# Substitutions in a nanobody designed against a Verrucomicrobiota acylphosphatase

The target was an acylphosphatase from Verrucomicrobiota.

Target sequence: MKAVQVFYEGRVQGVGFRYSVRQIAKGFNVTGWVRNLADGRVELQVSGEAEEVSAFLEGIRQSDLGSLIKKESENALATPPDSRCATGGGFGRDQSARQQ

Starting nanobody (numbered sequentially along the chain): QVQLVESGGGLVQAGGSLRLSCAASGRLPINNFMGWFRQAPGKEREFVAAIRLITGRPYYADSVKGRFTISRDNAKNTVYLQMNSLKPEDTAVYYCAARSGPPSGGMREEEVEYWGQGTQVTVSS

Modelled complex:
Amino acid sequence: MKAVQVFYEGRVQGVGFRYSVRQIAKGFNVTGWVRNLADGRVELQVSGEAEEVSAFLEGIRQSDLGSLIKKESENALATPPDSRCATGGGFGRDQSARQQ
Amino acid sequence: QVQLVESGGGLVQAGGSLRLSCAASGRLPINNFMGWFRQAPGKEREFVAAIRLITGRPYYADSVKGRFTISRDNAKNTVYLQMNSLKPEDTAVYYCAARSGPPSGGMREEEVEYWGQGTQVTVSS
Repeated sequence: MKAVQVFYEGRVQGVGFRYSVRQIAKGFNVTGWVRNLADGRVELQVSGEAEEVSAFLEGIRQSDLGSLIKKESENALATPPDSRCATGGGFGRDQSARQQ
Repeated sequence: QVQLVESGGGLVQAGGSLRLSCAASGRLPINNFMGWFRQAPGKEREFVAAIRLITGRPYYADSVKGRFTISRDNAKNTVYLQMNSLKPEDTAVYYCAARSGPPSGGMREEEVEYWGQGTQVTVSS
């Protein structure tokens, strides 16, 4: 399992960025959420198998969103994100103890 | 709309090699899988190999592991199947196939969204 927090800077708010990330996530076995920050950045938190997380982040870069991103900053997370805690930006299944 | 076009089939003696190509026309989703199925006369179509385009991770049927290698050239929208140590039992029509969605251990026939027209591979003894 790999869990990361990613910050995106650029033309990333008001352009459907969050929606597009959630649509891209449907093609990967990942769980997390994406939200706008008050400082103009977008925050993504995502977890899954390491290969899946890496493929998902590359998928975002190779998509139409890639040209909107001026800077991408990645941090490791100790605890996987819970998609139910997102204010409308969640994707994938919940990471809570509930099995699927 | 996507079309898949196979090439490289033909007649080869047992122990020989062939390289199949499948070119995709049109745009495939970035999360797509491409691969190969084969069908011998009177038999059901069976999975041979697949590759996840964004990662390059291959998946093989047990019957071809160690003899066949799938690869990709993303710049040409093309996947290749290198078939070595061919046996008469490899004789079949080989179909290129594509699907979208997350990994599920390769590709199942019911998941395939696009099929090629097929190319004949004949392995003589």

All structures were computed, and the effect of each substitution was judged from the predicted interface rather than measured.

## 1. Variant R52Y/P102S

R52Y/P102S was predicted to diminish binding sharply, and the nanobody could not be placed reliably. In the parent sequence, R52 in CDR2 formed a salt bridge with target E52, hydrogen-bonded to the backbone of target G27 and lay against target F28. P102 in CDR3 rested on the target's G27, F28 and N29. Tyrosine lacks arginine's charge and serine lacks proline's rigid ring, so either change could have been responsible.

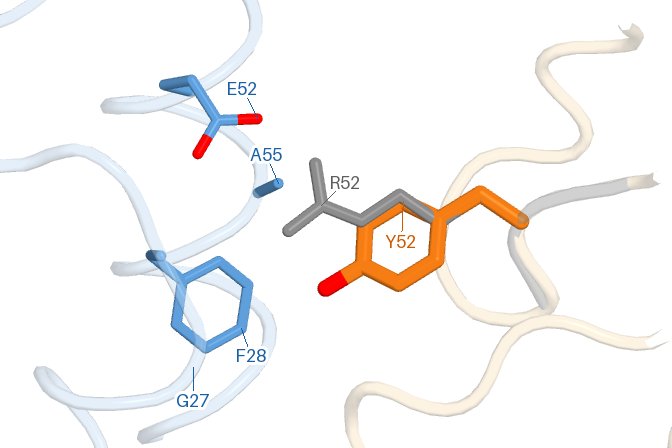
R52Y overlaid on the parent pose, with the old side chain in gray, the new one in orange and target G27, F28, E52 and A55 in blue. Only one of the repeated predictions is pictured each time, with dashes for its possible hydrogen bonds; the text follows the consensus of the predictions, so the two can differ.

## 2. Variant R52Y/P103I

With R52Y/P103I, the modelled interface deteriorated severely. No dependable pose emerged. Besides removing the charged partner of target E52, this variant replaced the CDR3 proline that packed against that glutamate. Suspicion fell on R52Y, which was shared with variant 1 but was not tested alone.

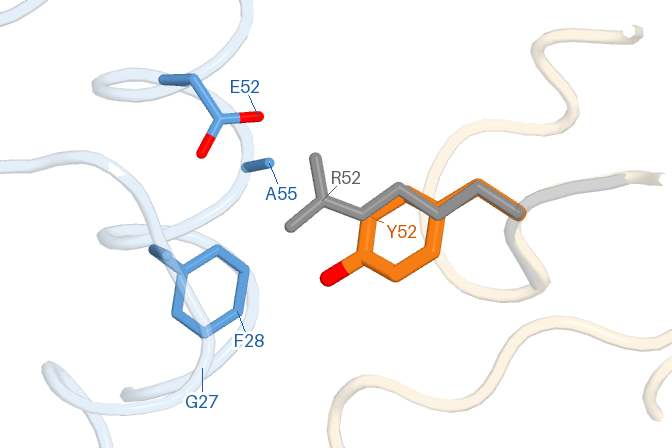
R52Y superimposed on the parent pose near target G27, F28, E52 and A55.

## 3. Variant R57N/G101V

R57N/G101V came out behind in the prediction, with an uncertain binding mode. R57 in CDR2 had formed a salt bridge with target E51, which a short, neutral asparagine cannot reproduce. G101 in CDR3 had only grazed target G27, but valine could have crowded the loop or restricted its backbone. The two effects could not be separated.

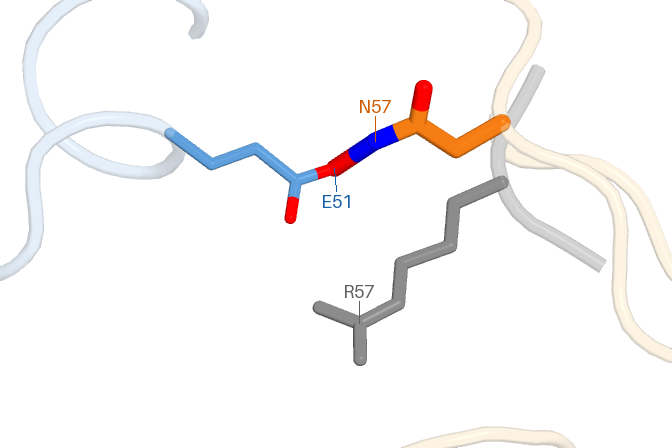
R57N shown with target E51.

## 4. Variant R52N/G101L

A large predicted loss followed R52N/G101L. The model again settled on no clear arrangement. Asparagine has neither the reach nor the charge of arginine for pairing with target E52, while leucine added bulk beside target G27 where the binder had carried no side chain.

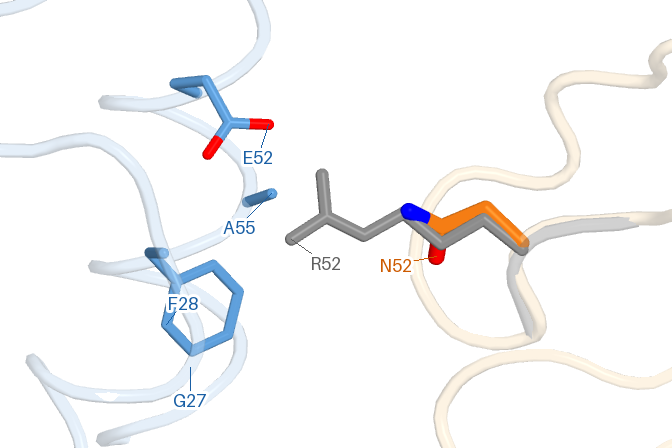
R52N placed on the parent pose alongside target G27, F28, E52 and A55.

## 5. Variant N32I/P103E

The modelled interface improved with N32I/P103E, which became the parent sequence. Position 32 in CDR1 made no consistent target contact as either residue. P103 had packed against target E52, whereas E103 made a backbone hydrogen bond to target N29, at the price of bringing like charges together near target E52. In CDR2, I54 gained packing on target Q62 and T55 on target A55, while R52 lost its bond to the target G27 backbone. Replacing proline frees a backbone amide, which may have helped, although neither substitution could be credited alone.

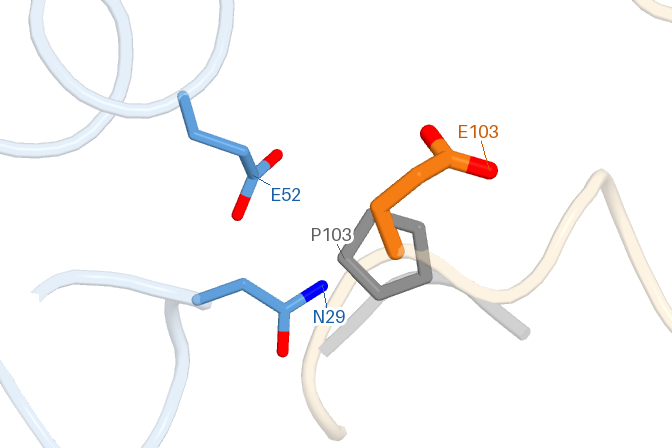
P103E shown with target N29 and E52.

## 6. Variant N31D/R57I

N31D/R57I made the modelled interaction much weaker and left the pose unresolved. N31 in CDR1 had rested on target G27 and F28, and R57 had both packed against target E51 and paired with its charge. Adding an acid while removing a base plausibly suited this glutamate-rich surface poorly.

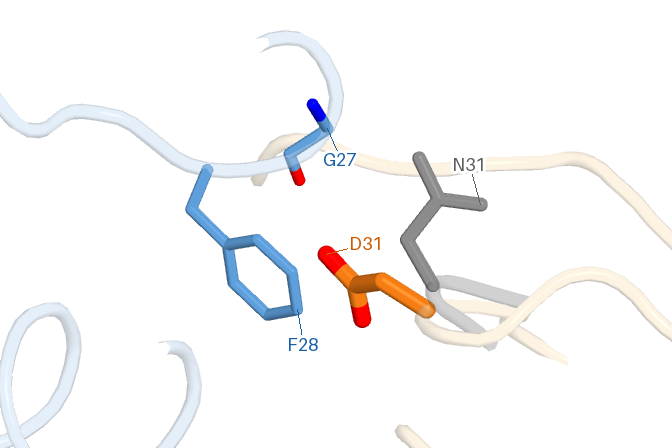
N31D overlaid on the parent pose next to target G27 and F28.

## 7. Variant N31D

N31D alone came out far behind in the prediction. The aspartate kept asparagine's contact with target F28 but lost that with G27, and it sat near the like-charged target E52. R52 left target F28, and I54 exchanged target Q62 for A55. With the binder's E103 already near target E52 in this parent, a further carboxylate may have concentrated too much negative charge there.

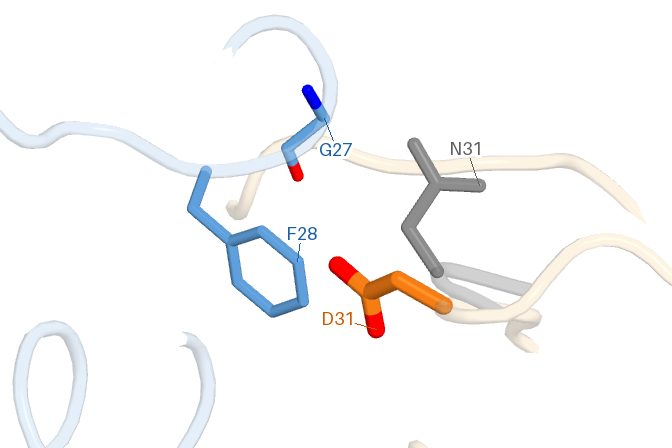
N31D shown with target G27 and F28.

## 8. Variant I30L

I30L was predicted to diminish binding. Isoleucine at this CDR1 position had packed on target G59 and S63, and leucine kept both while also reaching target I24 and Q62. The broader contact did not explain the result, although the differently branched side chain may have fitted less comfortably.

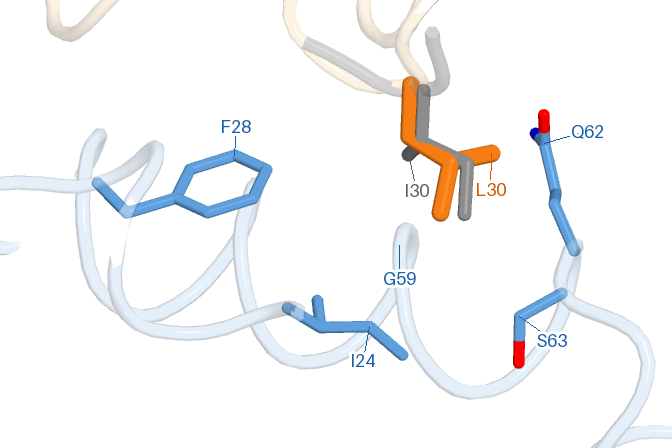
I30L among target I24, F28, G59, Q62 and S63.

## 9. Variant R52A/E103R

The modelled interface deteriorated markedly with R52A/E103R. No trustworthy complex was obtained. Alanine removed the side chain that lay on target F28 and formed the salt bridge with target E52. Arginine at binder position 103 might have relieved the repulsion near that glutamate, but it evidently did not compensate for the missing CDR2 arginine.

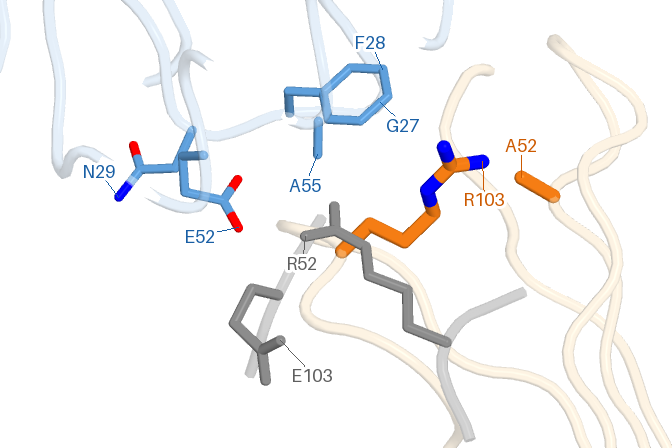
E103R and R52A shown with target G27, F28, N29, E52 and A55.

## 10. Variant T55G/E103N

T55G/E103N produced a predicted gain and was adopted as the parent sequence. N103 preserved the backbone hydrogen bond to target N29 and replaced the repulsion from target E52 with a hydrogen bond, as a neutral amide can. G55 only brushed target A55, where threonine had packed. R57 gained a backbone hydrogen bond to target E51 and framework N74 bonded to target Q62, while P102 lost contact with target F28. Relief of the charge conflict was a plausible cause, but glycine may also have let CDR2 settle differently.

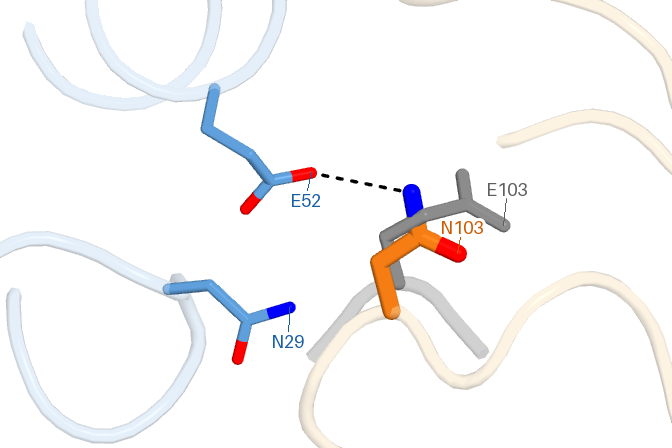
E103N beside target N29 and E52.

## 11. Variant G56D

The modelled interaction became weaker with G56D. This CDR2 glycine had lightly touched target E51, whereas aspartate made no lasting contact. The hydrogen bonds from the R57 backbone to target E51 and from N74 to target Q62 both disappeared. The loop may have needed glycine's conformational freedom, or the new charge may have been unwelcome near the acidic target helix.

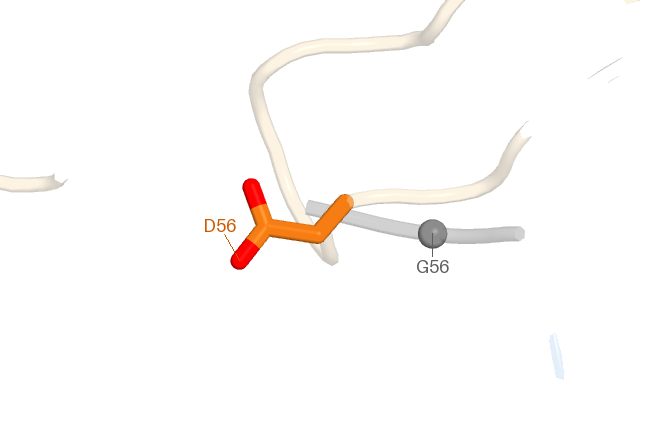
G56D with the old binder overlaid on the new pose, where no target residue was close enough to be drawn.

## 12. Variant I30G/R52H

I30G/R52H brought a steep predicted loss, and the binder's position became uncertain. Glycine removed the hydrophobic side chain that had covered target F28, G59 and S63. Histidine, shorter than arginine and mostly neutral, was unlikely to sustain R52's salt bridge with target E52 or its packing on target F28 and A55.

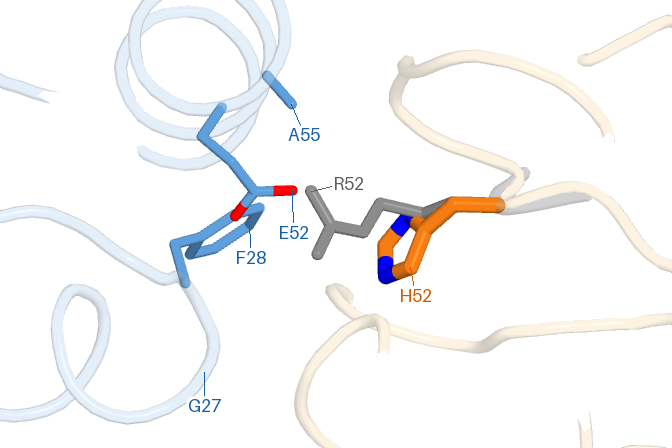
R52H superimposed on the parent pose near target G27, F28, E52 and A55.

## 13. Variant G55V/N103S

G55V/N103S fell far behind the parent sequence in the prediction. V55 packed on target A55 and E58, but S103 made only glancing contact with target N29 and E52, to which asparagine had hydrogen-bonded. Binder R52 gained a salt bridge and Y59 a hydrogen bond with target E51, and P102 returned to target F28. However, I54 left target F28, and the hydrogen bonds of the R57 backbone and N74 were lost. Valine's bulk, serine's shorter reach or both may have shifted the binder into a poorer fit.

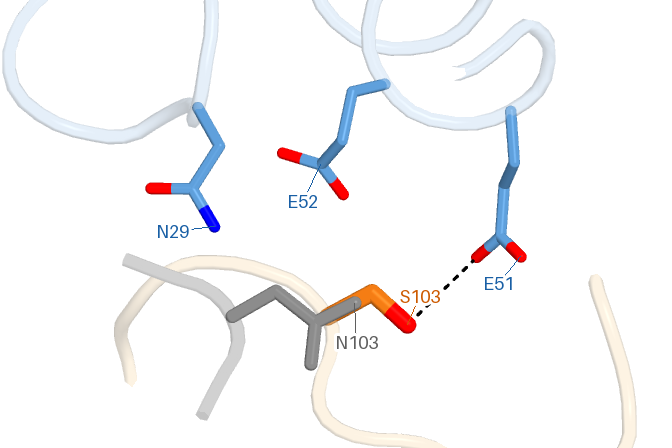
N103S shown with target N29, E51 and E52.

## 14. Variant R52V

R52V was predicted to diminish binding greatly. This single substitution was enough to leave the model without a credible pose. Valine is hydrophobic but short and uncharged, so it could not both lie along target F28 and A55 and pair with target E52. The result supported the inference that losing R52 had contributed to the earlier losses involving this position.

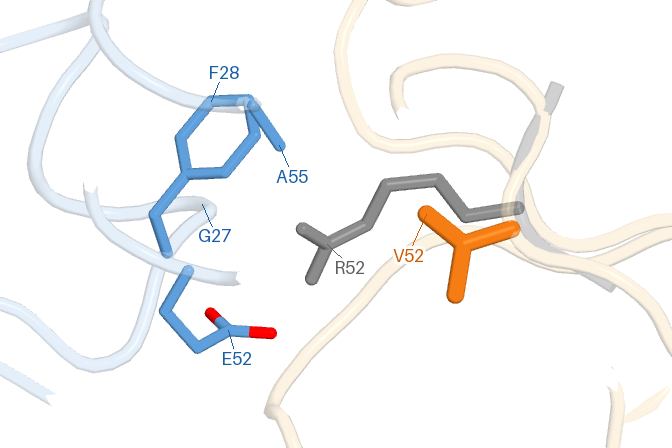
R52V placed on the parent pose alongside target G27, F28, E52 and A55.

## 15. Variant P102N

P102N caused the modelled interface to deteriorate substantially. Proline had sat against target G27, whereas asparagine merely skimmed target K26 and G27. R52 regained its hydrogen bond to the target G27 backbone, but I30, I54 and R57 lost packing on target F28, G59 and E51, respectively. These scattered losses suggested that proline both covered the exposed target glycine and held CDR3 in a useful shape.

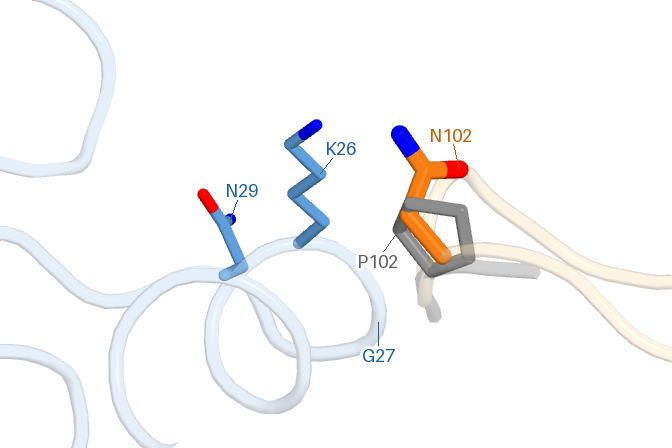
P102N shown with target K26, G27 and N29.

## 16. Variant N31D

In this background, N31D was predicted to boost binding, and the variant became the parent sequence. D31 lost asparagine's hydrogen bond to the target G27 backbone but stayed against G27 and F28, while I30 traded target S63 for the hydrophobic I24. Unlike in variant 7, the aspartate showed no close approach to target E52. The intervening T55G/E103N, which removed a nearby acid, may have made the charge tolerable, though the contacts did not fully explain the gain.

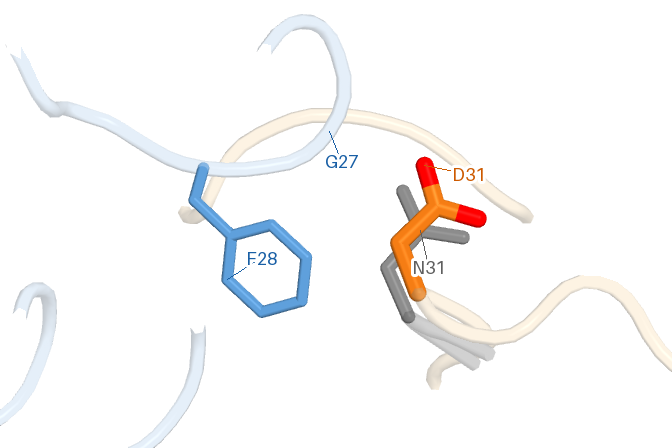
N31D next to target G27 and F28.

## 17. Variant I54L

The modelled interaction grew far weaker with I54L. Leucine kept isoleucine's packing on target F28, E58 and Q62 but missed G59. I30 also left target I24, and N103 lost its hydrogen bond to target E52, although R52 bonded to the target G27 backbone again. Because the two isomers are similarly hydrophobic, the loss probably reflected shape, with the β-branched side chain fitting the helix surface better.

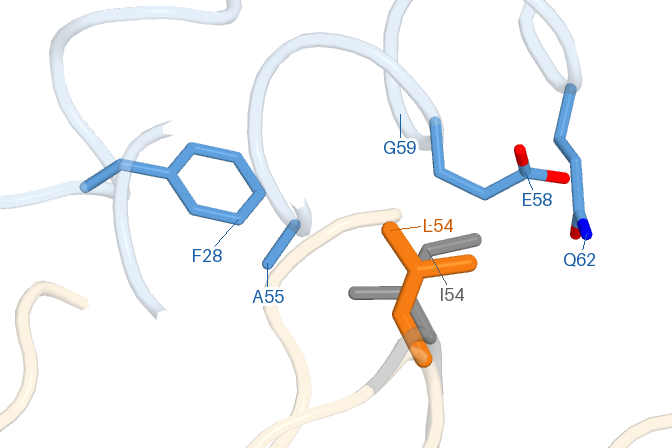
I54L among target F28, A55, E58, G59 and Q62.

## 18. Variant N103S/E113D

N103S/E113D gave a large predicted loss. S103 retained the backbone hydrogen bond to target N29 but lost asparagine's bond to target E52. Position 113 in CDR3 had no persistent target contact with either acid. New contacts from R52 to the target G27 backbone and from P102 to target F28 did not compensate. As in variant 13, serine seemed too short to engage target E52, but an indirect effect of E113D could not be excluded.

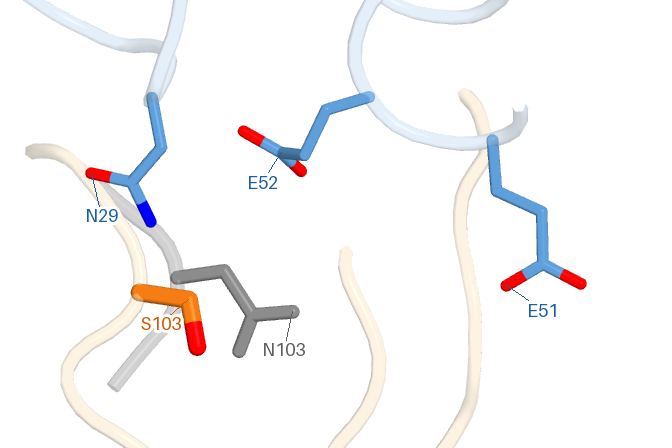
N103S beside target N29, E51 and E52.

## Final design and preferences of the target

Variant 16 was the best overall. It carried N31D, N32I, T55G and P103N relative to the starting nanobody, came out far ahead of it in the prediction and had a confidently modelled interface.

Final sequence: QVQLVESGGGLVQAGGSLRLSCAASGRLPIDIFMGWFRQAPGKEREFVAAIRLIGGRPYYADSVKGRFTISRDNAKNTVYLQMNSLKPEDTAVYYCAARSGPNSGGMREEEVEYWGQGTQVTVSS

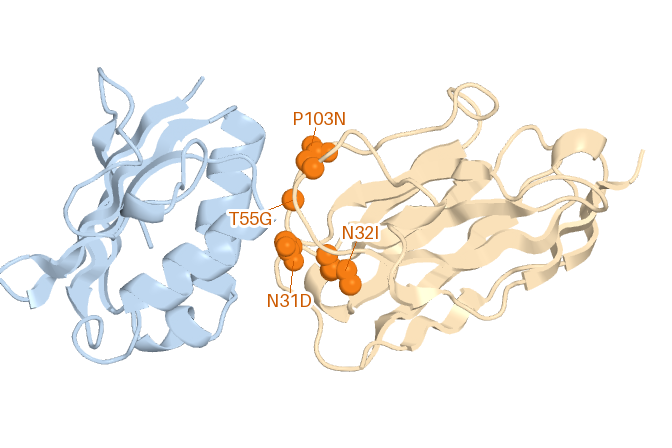
The final complex, with the target in pale blue, the binder in pale orange and side chains differing from the start as orange spheres.

The predictions favored a binder that met the target's acidic helix with charged and polar side chains. Arginine at position 52 paired with target E52 while lying on F28, and every variant lacking it lost a reliable pose. Asparagine at 103 bonded to the same glutamate and, through its backbone, to target N29. R57 against target E51 also appeared worth keeping, although it was never replaced alone, and N74 added a hydrogen bond to target Q62.

For packing, the predictions favored isoleucine at 30, against target I24, G59 and Q62, and at 54, against target F28, E58, G59 and Q62, together with proline at 102 over target G27. The best design kept glycine at 55, 56 and 101, a preference tested in isolation only at 56. Aspartate at 31, on target G27 and F28, was favored only in the background containing G55 and N103.

The modelled results argued against replacing R52 or P102, exchanging either interface isoleucine for leucine, and clustering acids near target E51 and E52, and probably also against shortening N103 to serine. Additional contacts alone did not ensure a predicted gain.